A binder for the bacterial SsrA-binding protein faces a mixed chemical problem. The site combines a strand edge and a few hydrophobic side chains with many lysines and arginines, so a partner has to cover greasy surface while living beside charge. Every structure and binding effect described here comes from computation, not from measurement.

Target sequence: MAKEKKSKGAFQELRNKKAFHNYIIEDKYEAGIVLTGTEVKSIRAGKAQITEAFVRVENGDAILYHAHIDEYKFGNVNNHNPLRPRKLLLHKAQINKLQSAIDAGGCTVVPLRLYFKGALVKVEIAVGKGKKLHDKRDSIKKKEASREAERAMKFRRK

Starting minibinder: SPYSEEELEIKKEEARQEAVKILREDGYDAEEKDITVEFEEDEEPWFLATYQKGDKRLEIAIN

The predicted pose of the binder on its target:
């Protein structure tokens, strides 16, 4: 996954541009994230992916799921699990707003950016609403129908 | 950039109008003046449309 680095050569951010294609992006929040030392090192090396990630609210906490942070190459037995769920650090009022949006349905909470703010790793997350465009729905339906027709044809040939 | 400066301006205007259409279909009171468009060139070219009217701010991608 390519990252735009226009500044003085240091890693700046990882963007989830797929989110803007899939959703209308509304409310955005800057969150802290609870990481291990090996995870921070891997992120600094640009070894992370957030395109499949999402956020849930569980027991009053915001949890980031399916963010992949590669094992740090020089890590020892104390290396991390790349896909472990990770706690996000947000104000209580922000977590309540996220919970309300999730409970109302029709939206998903996704990460938009993973970046450094000084020495700290931050995650920008957003409430994304599904687009009402039938063109996107039609394209997905056509792909699914095409895949199923292809599978049926494959198994019919004996 | 895959576009000349003239081509880019045409594409941005097309993206602005498409963004208005998408947002109106989703119930927003959108006009072309409410939308700014930025060209993005990661792996493939795309446009980021930002809607701003009063306190409401929305972002969507246009291909």
């Amino acid at each position: 996954m390519a990252k735009e680095k226009k500044s003085k050569g240091a890693f700046q951010e990882l963007r989830n541009k797929k989110a803007f294609h899939n959703y209308i992006i509304e409310d955005k929040y800057e969150a802290g994230i609870v990481l291990t030392g090996t995870e921070v090192k891997s992120i600094r090396a640009g070894k992370a992916q957030i395109t499949e990630a999402f956020v849930r609210v569980e027991n009053g906490d915001a949890i980031l799921y399916h963010a992949h942070i590669d094992e740090y190459k020089f890590g020892n037995v104390n290396n991390h699990n790349p896909l472990r769920p990770r706690k996000l650090l947000l104000h209580k009022a922000q977590i309540n707003k996220l919970q309300s949006a999730i409970d109302a349905g029709g939206c998903t909470v996704v990460p938009l950016r993973l970046y450094f703010k000084g020495a700290l790793v931050k995650v920008e997350i957003a409430v994304g609403k599904g687009k009402k465009l039938h063109d996107k729905r039609d394209s997905i339906k056509k792909k699914e129908a095409s895949r199923e027709a292809e599978r049926a044809m494959k198994f019919r040939r004996k | 950039s895959p576009y000349s400066e003239e081509e880019l301006e045409i594409k941005k205007e097309e993206a602005r109008q498409e963004a208005v259409k998408i947002l109106r279909e989703d119930g927003y009171d959108a006009e072309e003046k409410d939308i700014t468009v930025e060209f993005e060139e990661d792996e493939e070219p795309w446009f980021l449309a930002t809607y701003q009217k009063g306190d409401k701010r929305l972002e969507i991608a246009i291909n």

The binder meets the site with a helix and a small sheet, whose third strand pairs with the backbone of target F20 and I25. Mutations always name binder residues. Each design is made from, and compared with, the template, meaning the best design so far.

Could D26E cost the binder some of its predicted grip? In the binder's helix, D26 lies against target I24 and K132 and hydrogen-bonds to the K132 backbone.

Result: No, the modelled grip stays about as before, and the template stands. The longer glutamate keeps only I24, and binder W46 loses target K17. These contacts do not explain the unchanged outcome.

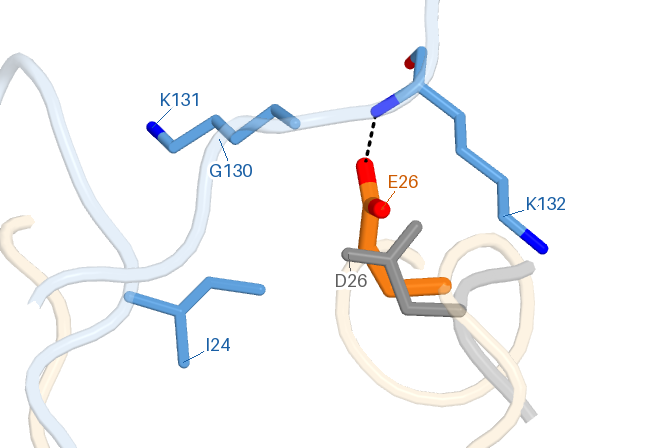
D26E beside target I24, G130, K131 and K132, with the old side chain gray, the new one orange and target residues blue. Each close-up shows one of several predicted models, with close polar atoms joined by dashes; only those that persist from model to model count as bonds in the text.

State whether I60L is favourable or unfavourable for predicted binding. I60, on the third strand, rests against target I24 and K131.

Result: Favourable in the model, and I60L enters the template. Leucine touches the same residues, while binder E40 loses its salt bridge to target R15. Moving the side-chain branch may ease the fit, though the contacts show no clear cause.

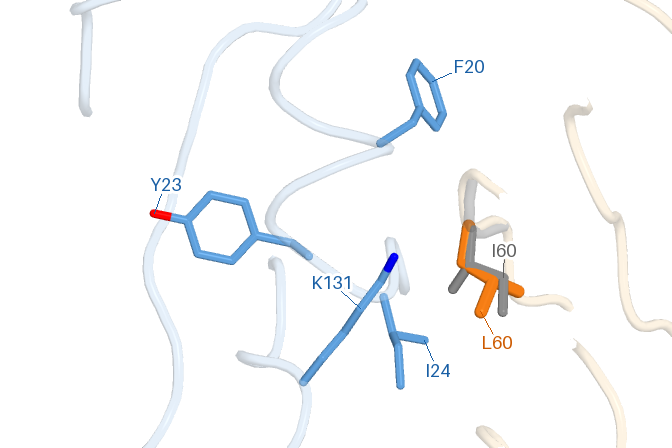
I60L with target F20, Y23, I24 and K131, the old binder overlaid on the new pose.

Is D26N harmful or helpful to the modelled complex? In this template, D26 touches target I24 and K132 without its earlier hydrogen bond.

Result: Helpful, by prediction, and D26N is kept. Asparagine bonds to the target K132 backbone and adds K131, and binder E40 regains target R15. A short neutral amide may be easier to bury here than either acid.

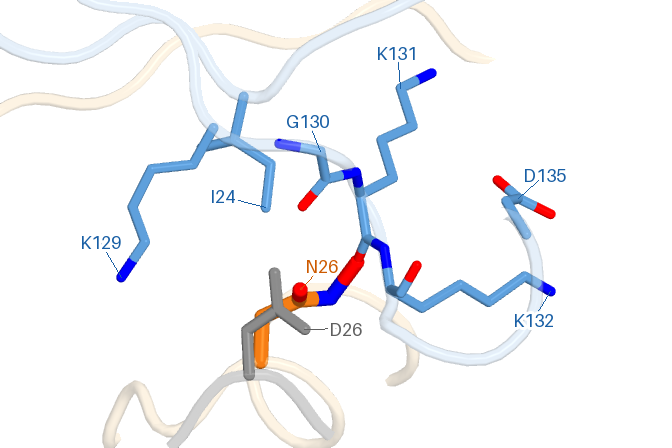
D26N with target I24, K129, G130, K131, K132 and D135.

Would swapping the template for the E43Y variant improve predicted binding? E43, in a binder loop, only grazes target K17.

Result: No, a computed setback. Tyrosine leans on target K3 instead. That contact perhaps fails to repay the loss of an acid near a positive surface.

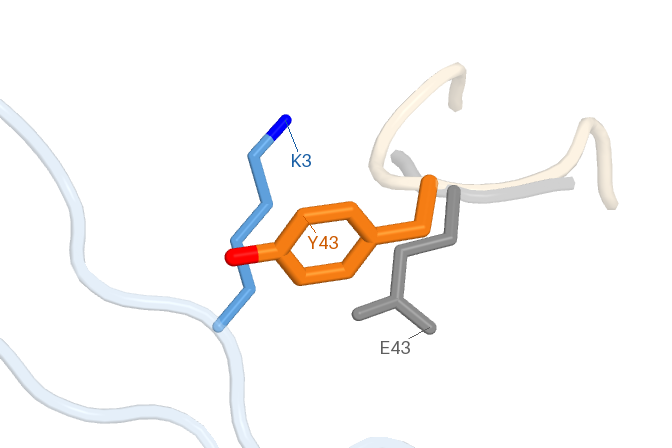
E43Y with target K3, the old binder overlaid on the new pose.

Up, down or flat: predicted binding after W46F? W46, on the second strand, covers target K17, F20 and H21.

Result: About flat in the model, so tryptophan stays. Phenylalanine gives up F20 but holds K17 and H21, which suggests that a smaller aromatic ring does enough.

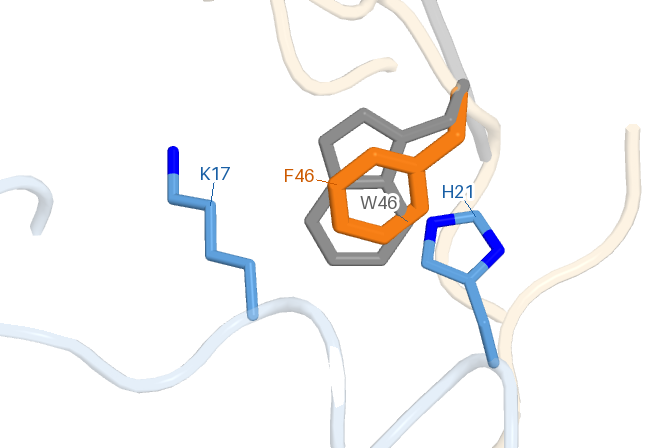
W46F with target K17 and H21, the old binder overlaid on the new pose.

Determine whether predicted binding rises after L23E. The helix residue L23 sits against target I24.

Result: No, it is predicted to fall sharply. Glutamate finds no lasting contact with the target. A charge probably suits neither the greasy I24 nor the place where the binder's helix meets its sheet.

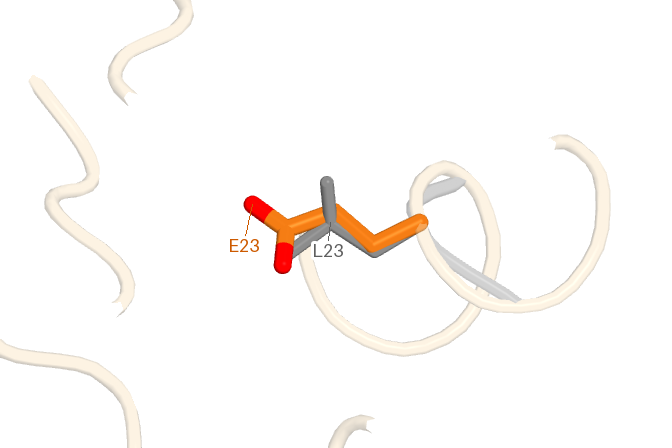
L23E, with no target residue near enough to draw and the old binder overlaid on the new pose.

Could I22V loosen the modelled grip? I22, also in the helix, just brushes target K131.

Result: No, the predicted grip is much the same, and I22 remains. Valine brushes K131 too, although binder N26 loses that lysine. The deleted methyl group seems to contribute little.

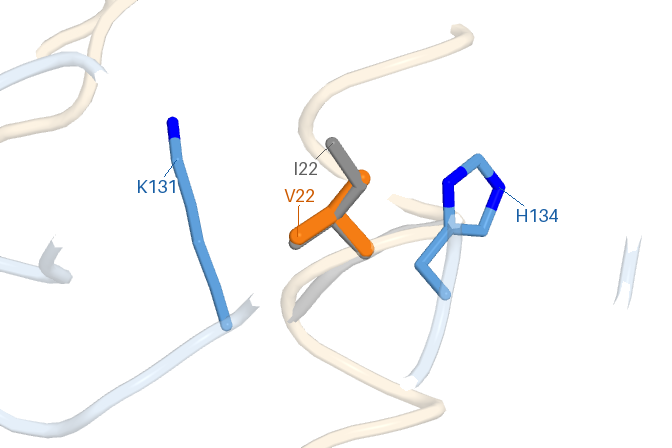
I22V with target K131 and H134, the old binder overlaid on the new pose.

State whether L23K is favourable or unfavourable in the model. It replaces the leucine touching target I24 with a positive side chain.

Result: Strongly unfavourable for predicted binding. The variant cannot be placed reliably on the target, so its contacts are unknown. With both charges faring badly, this position appears to need a nonpolar residue.

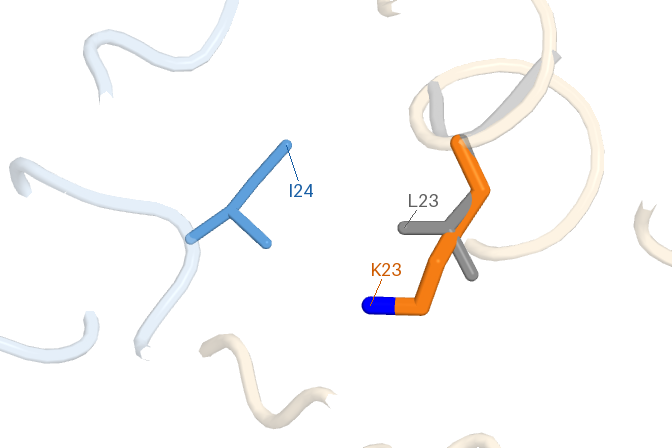
L23K with target I24, the variant overlaid on the earlier design's pose.

Is Y28K harmful or helpful to the predicted complex? Y28, in the loop after the helix, hydrogen-bonds to target E26.

Result: Neither; it is computed to be roughly neutral, and Y28 stays. Lysine hardly reaches target E26, despite their opposite charges. The tyrosine's hydrogen bond may be worth little, or loose attraction may replace it.

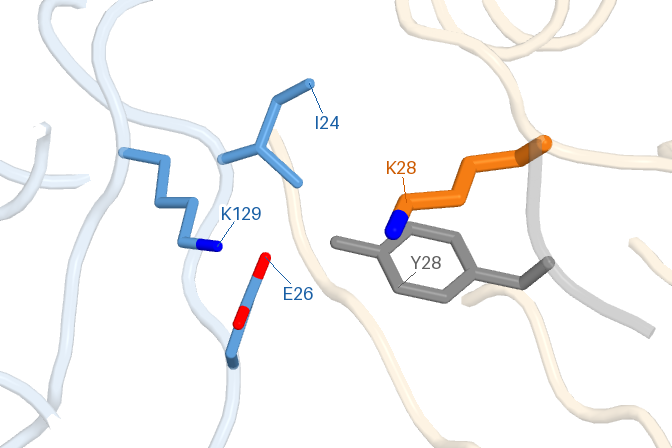
Y28K with target I24, E26 and K129.

Would the E59S variant improve on the template's predicted binding? E59, on the third strand, touches target F20, pairs backbone to backbone with I25 and forms a salt bridge with K28.

Result: No, a setback in the model. Serine keeps F20 and the backbone pairing but loses target K28, probably because it is too short and lacks the charge.

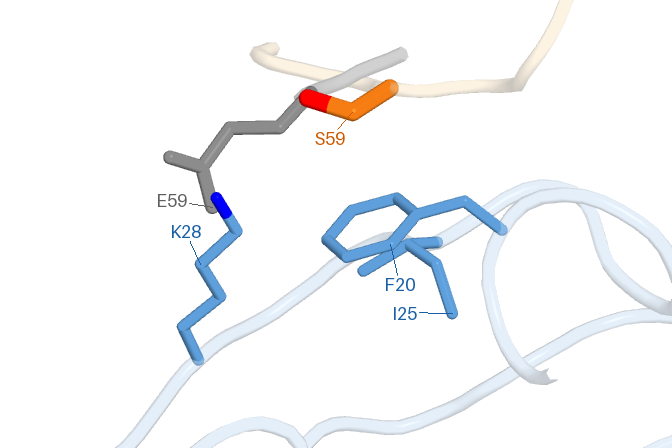
E59S with target F20, I25 and K28.

Up, down or flat: modelled binding after I22Y? The isoleucine it replaces makes only glancing contact with target K131.

Result: Far down, by prediction. Tyrosine presses on target I24 and K131, and binder E40 gains a salt bridge to target K17, but binder N26 and L60 both lose K131. The large ring seems to crowd out better-fitting neighbours.

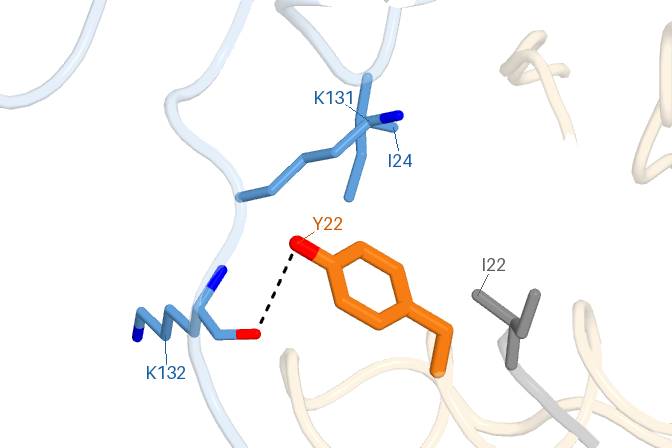
I22Y with target I24, K131 and K132.

Determine whether computed binding rises after E59N. E59 contacts target F20 and the I25 backbone, and pairs its charge with K28.

Result: No, predicted binding falls. Asparagine keeps the first two contacts and hydrogen-bonds to target K28. Binder E40 loses target R15, while binder R57 is no longer close to the like charge of K28. A short amide apparently substitutes poorly for glutamate.

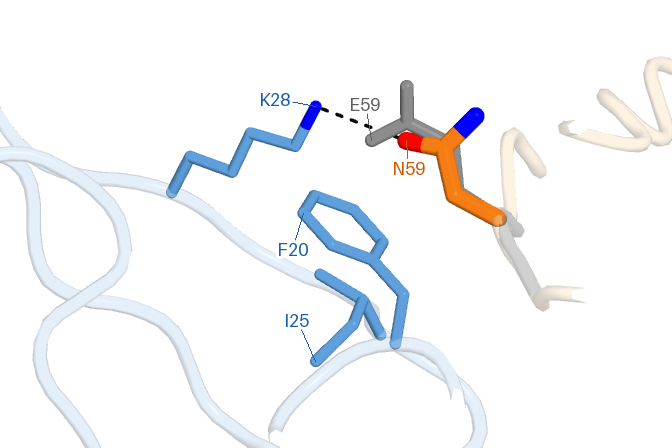
E59N with target F20, I25 and K28, the old binder overlaid on the new pose.

Could L58A cost the binder some of its predicted grip? L58, on the third strand, lies against target I24 and E26.

Result: No, the modelled grip tightens, and L58A joins the template. Alanine only skims target I24, I25 and E26, and binder L23 loses I24. Contacts alone do not explain the gain; less bulk may let the paired strands settle together.

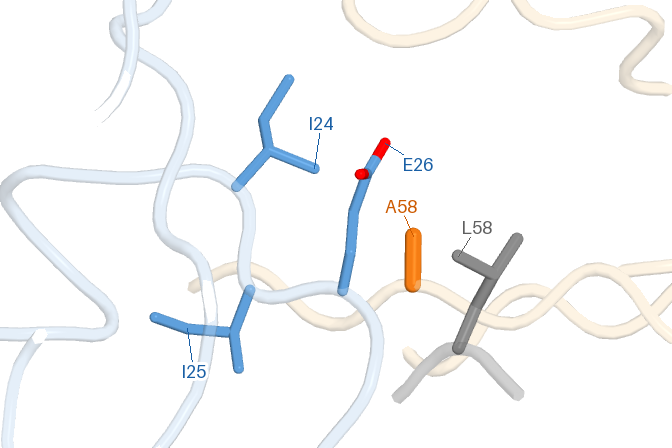
L58A with target I24, I25 and E26.

State whether E25L+E59Q is favourable or unfavourable for predicted binding. In the helix, E25 touches target H134, while E59 still engages target F20, I25 and K28.

Result: Favourable in the model, and both mutations are carried forward. Leucine spreads across target K132, L133 and H134, plausibly a good nonpolar fit. Glutamine keeps F20 and I25 and hydrogen-bonds to K28. Binder E40 gains a salt bridge to target K17, and binder D42 reaches target K3. Neither mutation is tested alone, so the credit cannot be divided.

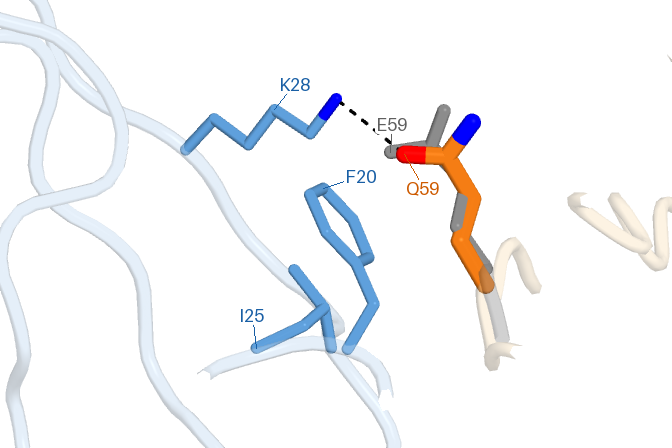
E59Q with target F20, I25 and K28.

Is A61F harmful or helpful to the modelled complex? A61, on the third strand, nestles against target F20 and H21 and hydrogen-bonds to the F20 backbone.

Result: Very harmful, by prediction. Phenylalanine keeps those contacts and adds target K17, but binder E40 loses its salt bridge to that lysine. The ring is probably too large for this close approach.

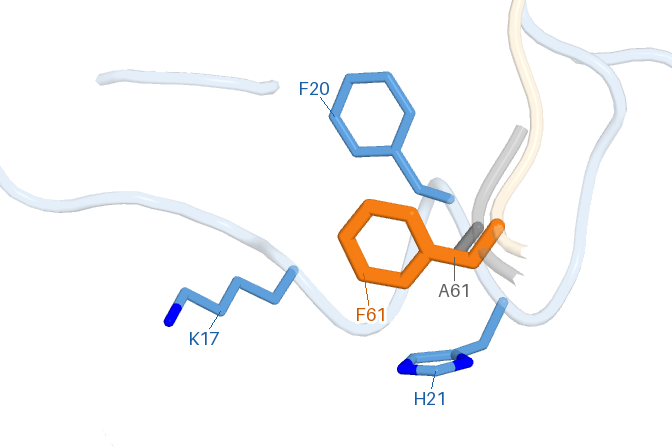
A61F with target K17, F20 and H21.

Would swapping the template for the Q59V variant improve predicted binding? Q59 touches target F20 and hydrogen-bonds to K28 and the I25 backbone.

Result: No, a computed setback. Valine keeps F20 and I25 but cannot bond to K28. Binder L60 gains target I24, while binder D42 and W46 lose target K3 and F20, respectively. As with serine and asparagine, a shorter side chain seems to serve poorly here.

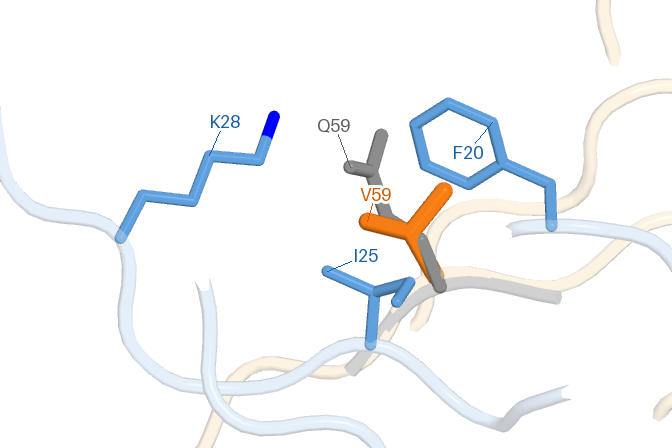
Q59V with target F20, I25 and K28.

The best design overall carries E25L+D26N+L58A+E59Q+I60L. It is predicted to bind far better than the starting minibinder, with a confidently modelled interface.

Final sequence: SPYSEEELEIKKEEARQEAVKILRLNGYDAEEKDITVEFEEDEEPWFLATYQKGDKRAQLAIN

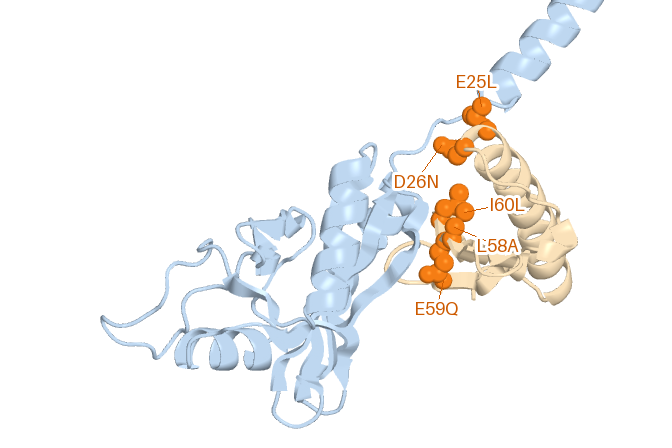
The final complex, with the target pale blue, the binder pale orange and side chains that differ from the start as orange spheres.

The predictions favour a binder whose positions 59 and 61 pair with the backbone of target I25 and F20, while W46 and L48 cover the surface around target F20. Position 59 does best with a long polar side chain that reaches target K28, and 46 accepts either tryptophan or phenylalanine. Alanine suits 58 and 61. Leucine suits 23 and 60, although neither keeps a steady target contact in the final model.

Along the helix, the models prefer asparagine at 26, against target I24, K131 and K132, and a modest aliphatic residue at 22. Leucine at 25 covers target K132 to H134, though it is supported only together with Q59. At the rim, binder acids E18, E40 and D42 meet target R137 and K17. The predictions argue against charge at 23, large rings at 22 or 61, tyrosine at 43 and short side chains at 59.